# Nanobody variants against the divalent-cation tolerance protein CutA

Target, CutA from Pseudomonadota: MKNNAERCWVAYSTVDSHGRATALAHRLVDEQLVACVNIVGPVESVYRWQGKVEQTKEWMLMMKCSESQCEELKRALPRLHGYEVPELILLPIADGHVPYLDWIAASGKGAGA

Starting nanobody (VHH): QVQLQESGGGLVQPGGSLRLSCAASGFTFSDYIMSWVRQAPGEGREWVSYIFKDGYMTNYADSVKGRFTIARDNVKNTLYLLMDSLKSDDTAVYYCARNPGYGRKLFNPDYLDVWGQGTQVTVSS

Co-folded model of the target and the binder:
Amino acid sequence: MKNNAERCWVAYSTVDSHGRATALAHRLVDEQLVACVNIVGPVESVYRWQGKVEQTKEWMLMMKCSESQCEELKRALPRLHGYEVPELILLPIADGHVPYLDWIAASGKGAGA
Amino acid sequence: QVQLQESGGGLVQPGGSLRLSCAASGFTFSDYIMSWVRQAPGEGREWVSYIFKDGYMTNYADSVKGRFTIARDNVKNTLYLLMDSLKSDDTAVYYCARNPGYGRKLFNPDYLDVWGQGTQVTVSS
């Protein structure tokens, strides 16, 4: 019988320095909230805040996680992030290299114990 | 009655050390990122450092990295800045400030919502 493969997700967030991106990425992986993080940057962020359009440099965290990690990630990331309204969006992975997706799915609680 | 009060400033020779303290009251200290900002005479405000709510991450301006250490005691509601290897360029009023995380610029002093009165640090050669 085939197991239903646990769905995997890509999640995005952004922070305002490379050092913060690094510290947050390590914390997320250490707490087994995600399988891995890619840090991409610098990027230019353009957004409206308090009636004013602002532009700044940020660093993106591209996270890969399993379905079972999503609810705890959604709770934990705002506590760890620092922004009042942090970016956290989740996109389902529609398809991929099965051994890699299996590696992501195995990263939840108990993985690495 | 949210308040921040700095102490520990003074006159010191180059190469010396100082430890600044900031007592917080009127809010839940452990819920906030806290920052140090300094202002030299005739200059704009310069962000120095911040520390996260539980202390897991700190960040420093390049001008002070390796010489300054930020710390917090969430039991005593106190923020600290240990300043080592002080230089004349470090002469400034040092402010403790609360960071609510507004915008996308944790190091931008314009988004700090509560400020102390400041403590003078003078590094005299």
């Amino acid at each position: 019988m085939k197991n239903n493969a646990e769905r995997c997700w890509v999640a995005y967030s952004t922070v305002d320095s490379h050092g913060r991106a690094t510290a947050l990425a390590h914390r997320l992986v250490d707490e087994q909230l995600v399988a891995c993080v890619n840090i991409v940057g610098p990027v230019e962020s353009v957004y409206r805040w308090q009636g004013k359009v602002e532009q700044t440099k940020e660093w993106m965290l591209m996270m890969k996680c399993s379905e079972s990690q999503c609810e705890e990630l959604k709770r934990a990331l705002p506590r760890l992030h620092g922004y009042e309204v942090p970016e956290l969006i989740l996109l389902p992975i529609a398809d991929g290299h099965v051994p890699y997706l299996d590696w992501i799915a195995a990263s939840g609680k108990g993985a690495g114990a | 009655q949210v308040q921040l009060q700095e102490s520990g400033g003074g006159l010191v020779q180059p190469g010396g050390s100082l430890r600044l303290s900031c007592a917080a009251s009127g809010f839940t200290f452990s819920d906030y990122i806290m920052s140090w900002v300094r202002q030299a005479p005739g200059e704009g405000r310069e962000w120095v450092s911040y520390i996260f709510k539980d202390g897991y991450m700190t960040n420093y301006a390049d001008s002070v990295k390796g010489r300054f250490t930020i710390a917090r005691d969430n039991v005593k509601n106190t923020l600290y800045l240990l300043m080592d290897s002080l230089k004349s360029d470090d002469t400034a009023v040092y402010y403790c400030a609360r960071n609510p995380g507004y915008g996308r610029k944790l190091f931008n002093p314009d988004y700090l919502d509560v400020w102390g009165q400041g403590t003078q640090v003078t590094v005299s050669s």

The site on CutA combined a helical patch (Arg20, Ala23, Arg27, Leu80), a strand surface (Thr14, Tyr47, Trp49, Glu54, Thr56, Glu58) and loops carrying Asp16, Gly82, Tyr83 and Glu84. The nanobody's CDR2 loop faced the helices, while CDR3 lay against the strands and loops. Numbering is sequential along each chain and follows no antibody scheme. All structures were modelled, and every statement about binding is a prediction from those models, not a measurement.

1. Tyr56Met, in CDR2, decreased predicted affinity relative to the starting design. The tyrosine had rested against target Ala23, Arg27 and Leu80 and made a hydrogen bond to the Leu80 backbone. With methionine, the nanobody could not be placed reliably. A flexible chain with neither ring nor hydroxyl was probably a poor substitute on this helical patch.

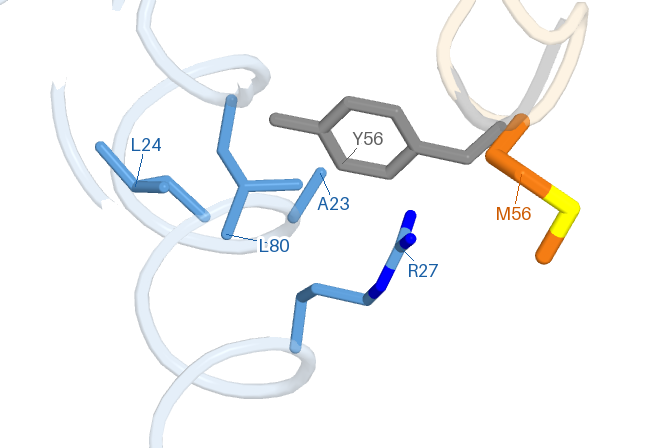
Tyr56Met laid onto the earlier pose, with the old side chain gray, the new one orange, and target Ala23, Leu24, Arg27 and Leu80 blue. Here and below, any dashes link polar atoms that lie close in one sampled model; some don't hold up in repeat predictions, and the text doesn't count them.

2. Tyr102Arg + Lys105Ser, both in CDR3, improved the modelled interface and became the best design so far. Arg102 kept the contact with target Trp49 and formed a salt bridge with Glu84, against which the tyrosine had packed. Ser105 gave up the lysine's salt bridge to target Glu54 and its contact with Thr56, and only grazed Asp16 and Tyr83. Binder Tyr56 also lost touch with target Ala23. This candidate alone could not show which mutation helped.

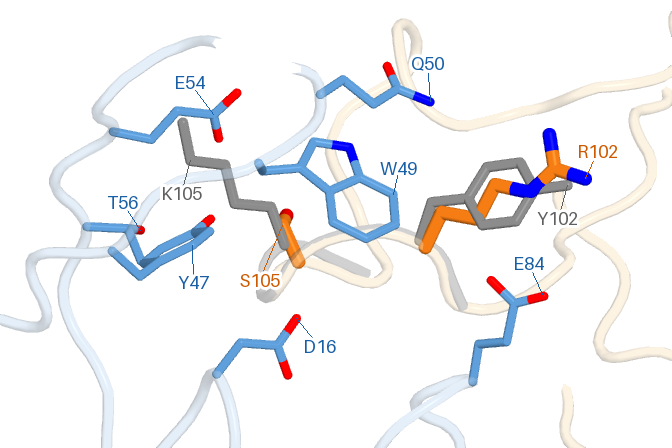
Tyr102Arg + Lys105Ser among target Asp16, Trp49, Glu54, Thr56 and Glu84.

3. Arg102Tyr increased predicted affinity again and was carried forward. The restored tyrosine packed against target Trp49 and Glu84, suggesting that an aromatic ring beside the tryptophan was worth more than the salt bridge. The best design so far now differed from the start only by Lys105Ser, which isolated that mutation as favorable despite the loss of the lysine's charge pair.

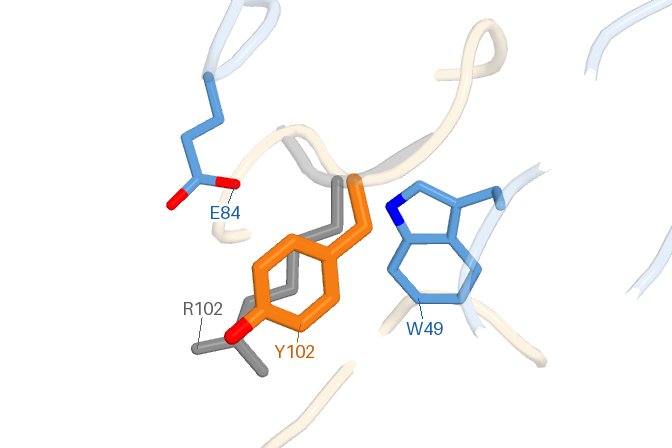
Arg102Tyr beside target Trp49 and Glu84.

4. With Arg104Trp in CDR3, the modelled interface deteriorated sharply. The arginine had made salt bridges to target Glu58 and Glu87, a hydrogen bond to Thr14, and backbone hydrogen bonds with Tyr47 and Tyr83, while also packing against both tyrosines. The candidate had no dependable pose. A rigid, uncharged indole cannot form those salt bridges and may also have been too broad for the space.

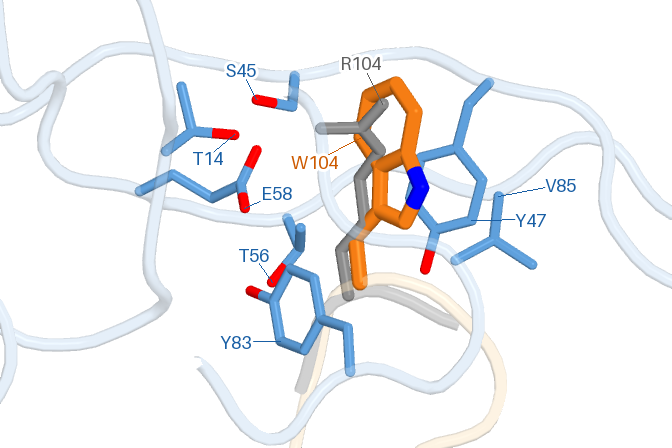
Arg104Trp among target Thr14, Tyr47, Glu58 and Tyr83.

5. Tyr102Glu caused a large decrease in predicted affinity. The ring that had lain against target Trp49 and Glu84 was gone, and the binding geometry became uncertain. Glutamate probably carried a double cost, removing aromatic packing and bringing a negative charge close to the target's own carboxylate.

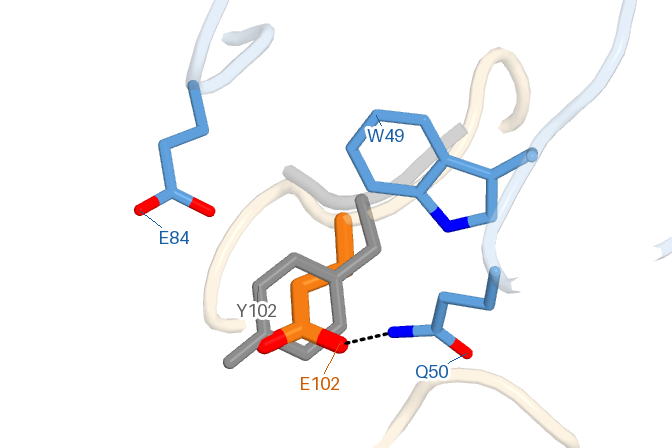
Tyr102Glu near target Trp49, Gln50 and Glu84.

6. Pro100Ala + Tyr102Arg decreased predicted affinity greatly, leaving no trustworthy model of the contacts. Binder Pro100 had only brushed target Gly82 and Glu84. Because Arg102 had been accommodated in candidate 2, which was otherwise identical, losing the proline appeared to add to the damage. Its ring may have held CDR3 in shape, although Pro100Ala was not tested beside Tyr102.

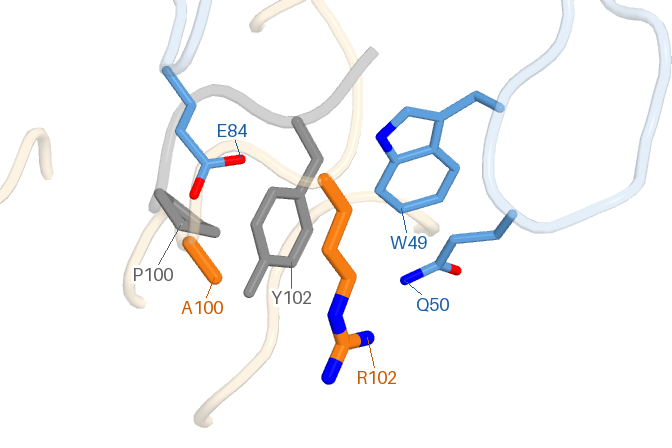
Pro100Ala + Tyr102Arg laid onto the earlier pose, with target Trp49, Gln50 and Glu84.

7. Phe52Thr, in CDR2, made the modelled interface deteriorate severely. The phenylalanine had packed against target Arg20, His81 and Gly82, whereas the threonine candidate found no convincing placement. A short, polar side chain branching close to the backbone probably offered too little hydrophobic surface here.

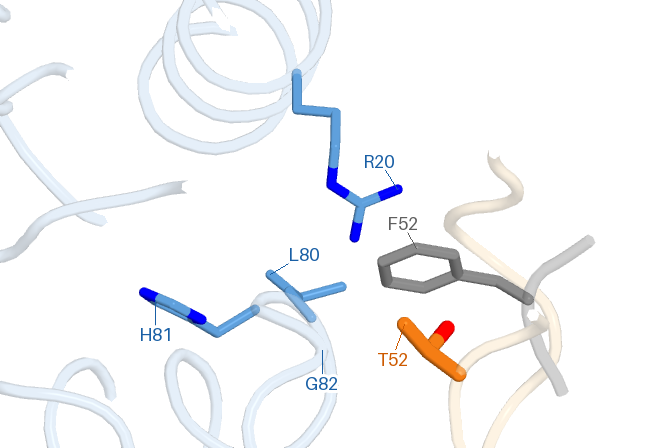
Phe52Thr facing target Arg20, Leu80, His81 and Gly82.

8. Ile33Leu, in CDR1, left predicted affinity essentially unchanged and was not kept. Both isomers rested on target Gly82. Elsewhere, binder Tyr111 exchanged a hydrogen bond with target Tyr47 for one with Glu54, and binder Leu106 lost contact with target Arg20. The position seemed indifferent to this change in branching.

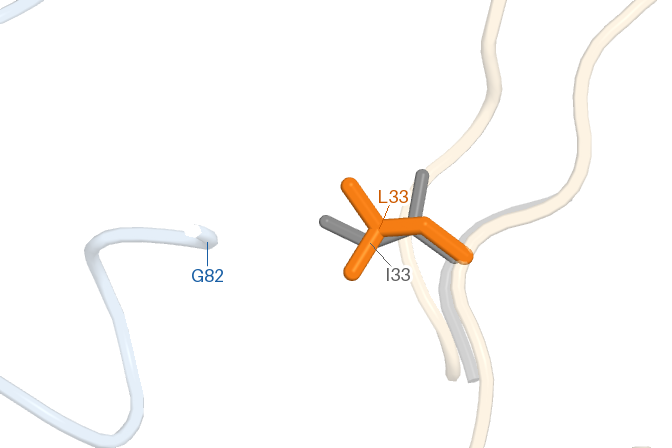
Ile33Leu next to target Gly82.

9. After Tyr102Met, predicted affinity decreased. Methionine still reached target Trp49 but no longer packed against Glu84, and target Tyr47 lost its hydrogen bonds with binder Arg104 and Tyr111. Hydrophobicity alone therefore seemed insufficient. The flat tyrosine ring may have both spanned the two target residues and steadied the rest of CDR3.

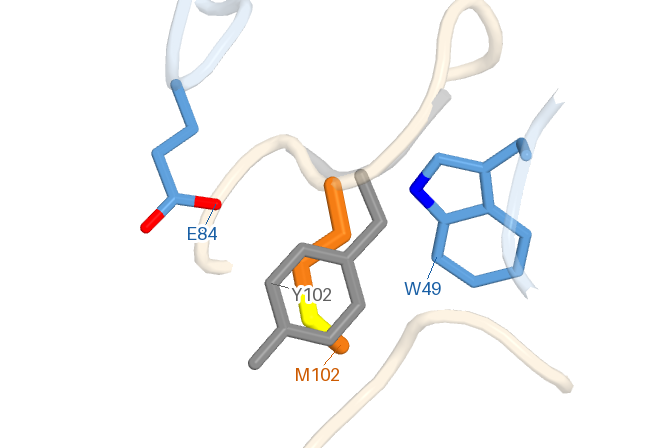
Tyr102Met alongside target Trp49 and Glu84.

10. Phe52Leu improved the modelled interface and joined Lys105Ser in the best design so far. Leucine retained the contact with target Gly82 but gave up Arg20 and His81. Nearby, binder Tyr50 gained hydrogen bonds to target Asp16 and Arg20, along with packing against Asp16. Binder Met57 and Leu106 lost contact with target Arg20, and binder Tyr111 lost its hydrogen bond to target Tyr47. Leucine plausibly left room for the new polar bonds while preserving hydrophobic bulk that threonine lacked.

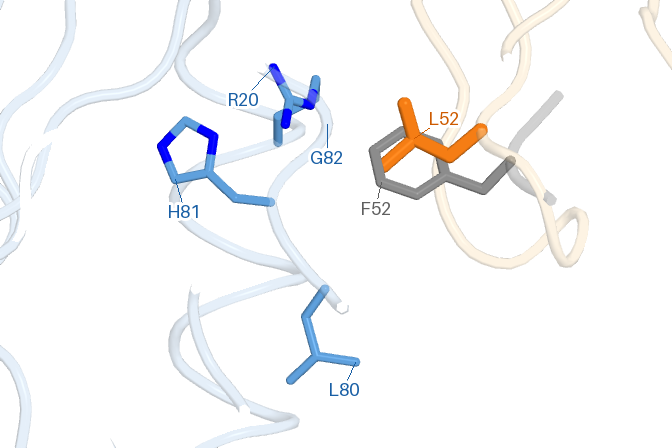
Phe52Leu with target Arg20, Leu80, His81 and Gly82.

11. Leu106Thr + Phe107Met, in CDR3, brought a steep decrease in predicted affinity. Leu106 had made a backbone hydrogen bond with target Asp16 and packed against Gly82 and Tyr83, while binder Phe107 leaned on Asp16. The new pair could not be positioned with confidence. Reduced nonpolar cover over the target loops was a possible cause, but the two mutations' effects could not be separated.

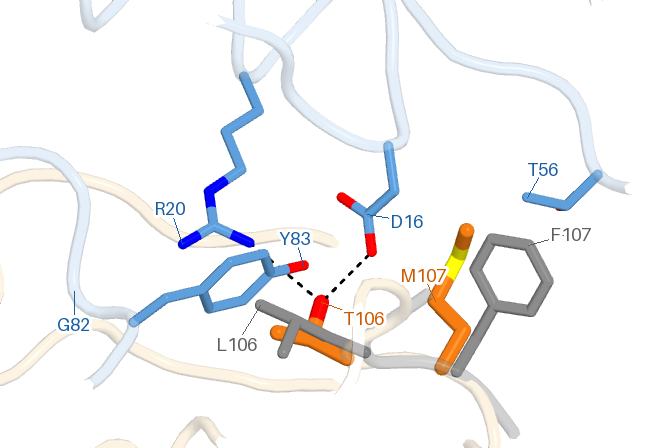
Leu106Thr + Phe107Met near target Asp16, Arg20, Gly82 and Tyr83.

12. With Tyr50Leu in CDR2, the modelled interface deteriorated greatly. The tyrosine had both packed against and hydrogen-bonded to target Asp16 and Arg20, and no reliable pose emerged without it. Leucine's side chain cannot make hydrogen bonds, which likely made it a poor partner for these charged residues.

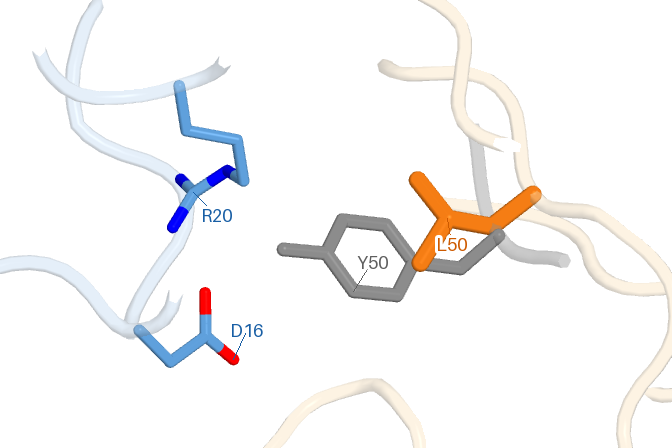
Tyr50Leu beside target Asp16 and Arg20.

13. Arg104Asn decreased predicted affinity sharply, even though many contacts survived. Asparagine kept the backbone hydrogen bonds with target Tyr47 and Tyr83 and still packed against them and Glu58. However, the salt bridges to target Glu58 and Glu87 gave way to a hydrogen bond with Glu58, and the bond to Thr14 disappeared. Together with the tryptophan candidate, this pointed to arginine's charge and reach as the important features.

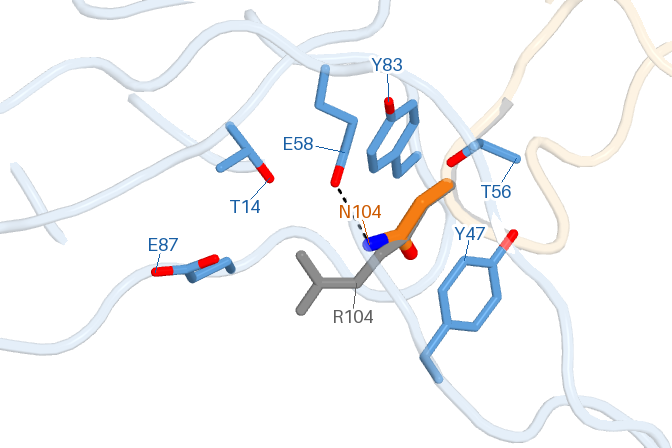
Arg104Asn among target Thr14, Tyr47, Glu58, Tyr83 and Glu87.

14. Ser105Trp led to a large deterioration of the modelled interface. Serine had sat at the edge of contact with target Asp16, Tyr47, Thr56 and Tyr83, and the tryptophan candidate had no well-defined placement. Since serine had also outperformed lysine, the space probably suited a small side chain, and its sparse contacts did not imply a cavity worth filling.

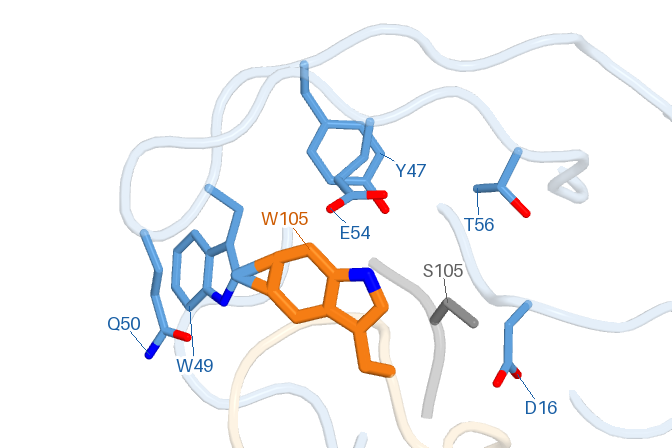
Ser105Trp among target Asp16, Tyr47, Trp49, Glu54 and Thr56.

15. Tyr56Ala + Asn59Ser, in CDR2, decreased predicted affinity. Alanine only skimmed target Arg27, where the tyrosine had packed. Position 59 stayed peripheral, with asparagine near target Asp16 and Ser17 and serine near Ser17 and Arg20. Binder Met57 gained contact with target Arg27, while binder Tyr111 stopped packing against target Glu54. Loss of the ring was the likelier cause, though neither mutation was tested alone.

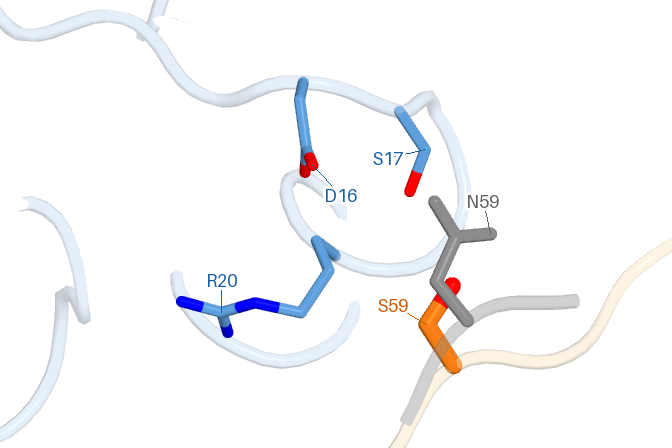
Asn59Ser near target Asp16, Ser17 and Arg20.

16. Tyr56Gly produced a large decrease in predicted affinity. It removed the side chain that had lain against target Arg27, and the complex could no longer be modelled with confidence. Glycine may also have loosened the CDR2 backbone, which would explain a greater penalty than in the candidates carrying methionine or alanine.

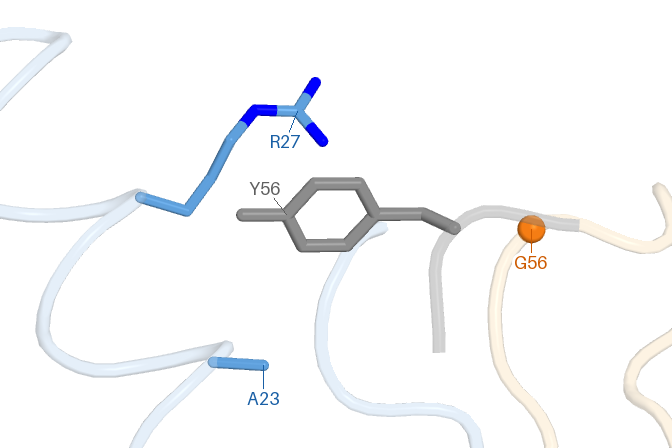
Tyr56Gly beside target Ala23 and Arg27.

The best design overall was candidate 10, which carried Phe52Leu + Lys105Ser. Its predicted affinity was far higher than that of the start, although confidence in its modelled interface was only moderate.

Final nanobody: QVQLQESGGGLVQPGGSLRLSCAASGFTFSDYIMSWVRQAPGEGREWVSYILKDGYMTNYADSVKGRFTIARDNVKNTLYLLMDSLKSDDTAVYYCARNPGYGRSLFNPDYLDVWGQGTQVTVSS

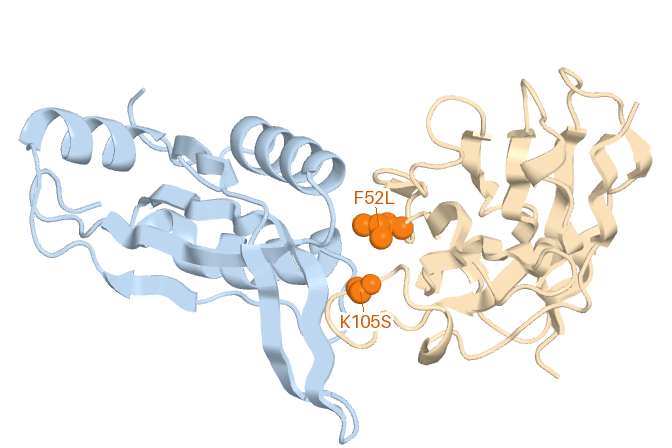
The final complex, with CutA pale blue, the nanobody pale orange, and the Phe52Leu and Lys105Ser side chains as orange spheres.

Against CutA, the predictions favored a CDR3 built around Arg104, whose long, positive side chain reached target Glu58 and Glu87, and Tyr102, whose ring met target Trp49 and Glu84. They preferred a small serine at binder position 105 and supported keeping Pro100, Leu106 and Phe107, though those three were changed only in paired mutations. In CDR2, they favored Tyr50 for hydrogen bonds to target Asp16 and Arg20, a medium-sized hydrophobic leucine at 52 over target Gly82, and Tyr56 against target Arg27. Binder position 33 accepted either isoleucine or leucine. The changes to avoid, by these predictions, were a neutral residue at 104, an acid at 102, bulk at 105, a small polar residue at 52, and loss of the tyrosine at 50, 56 or 102.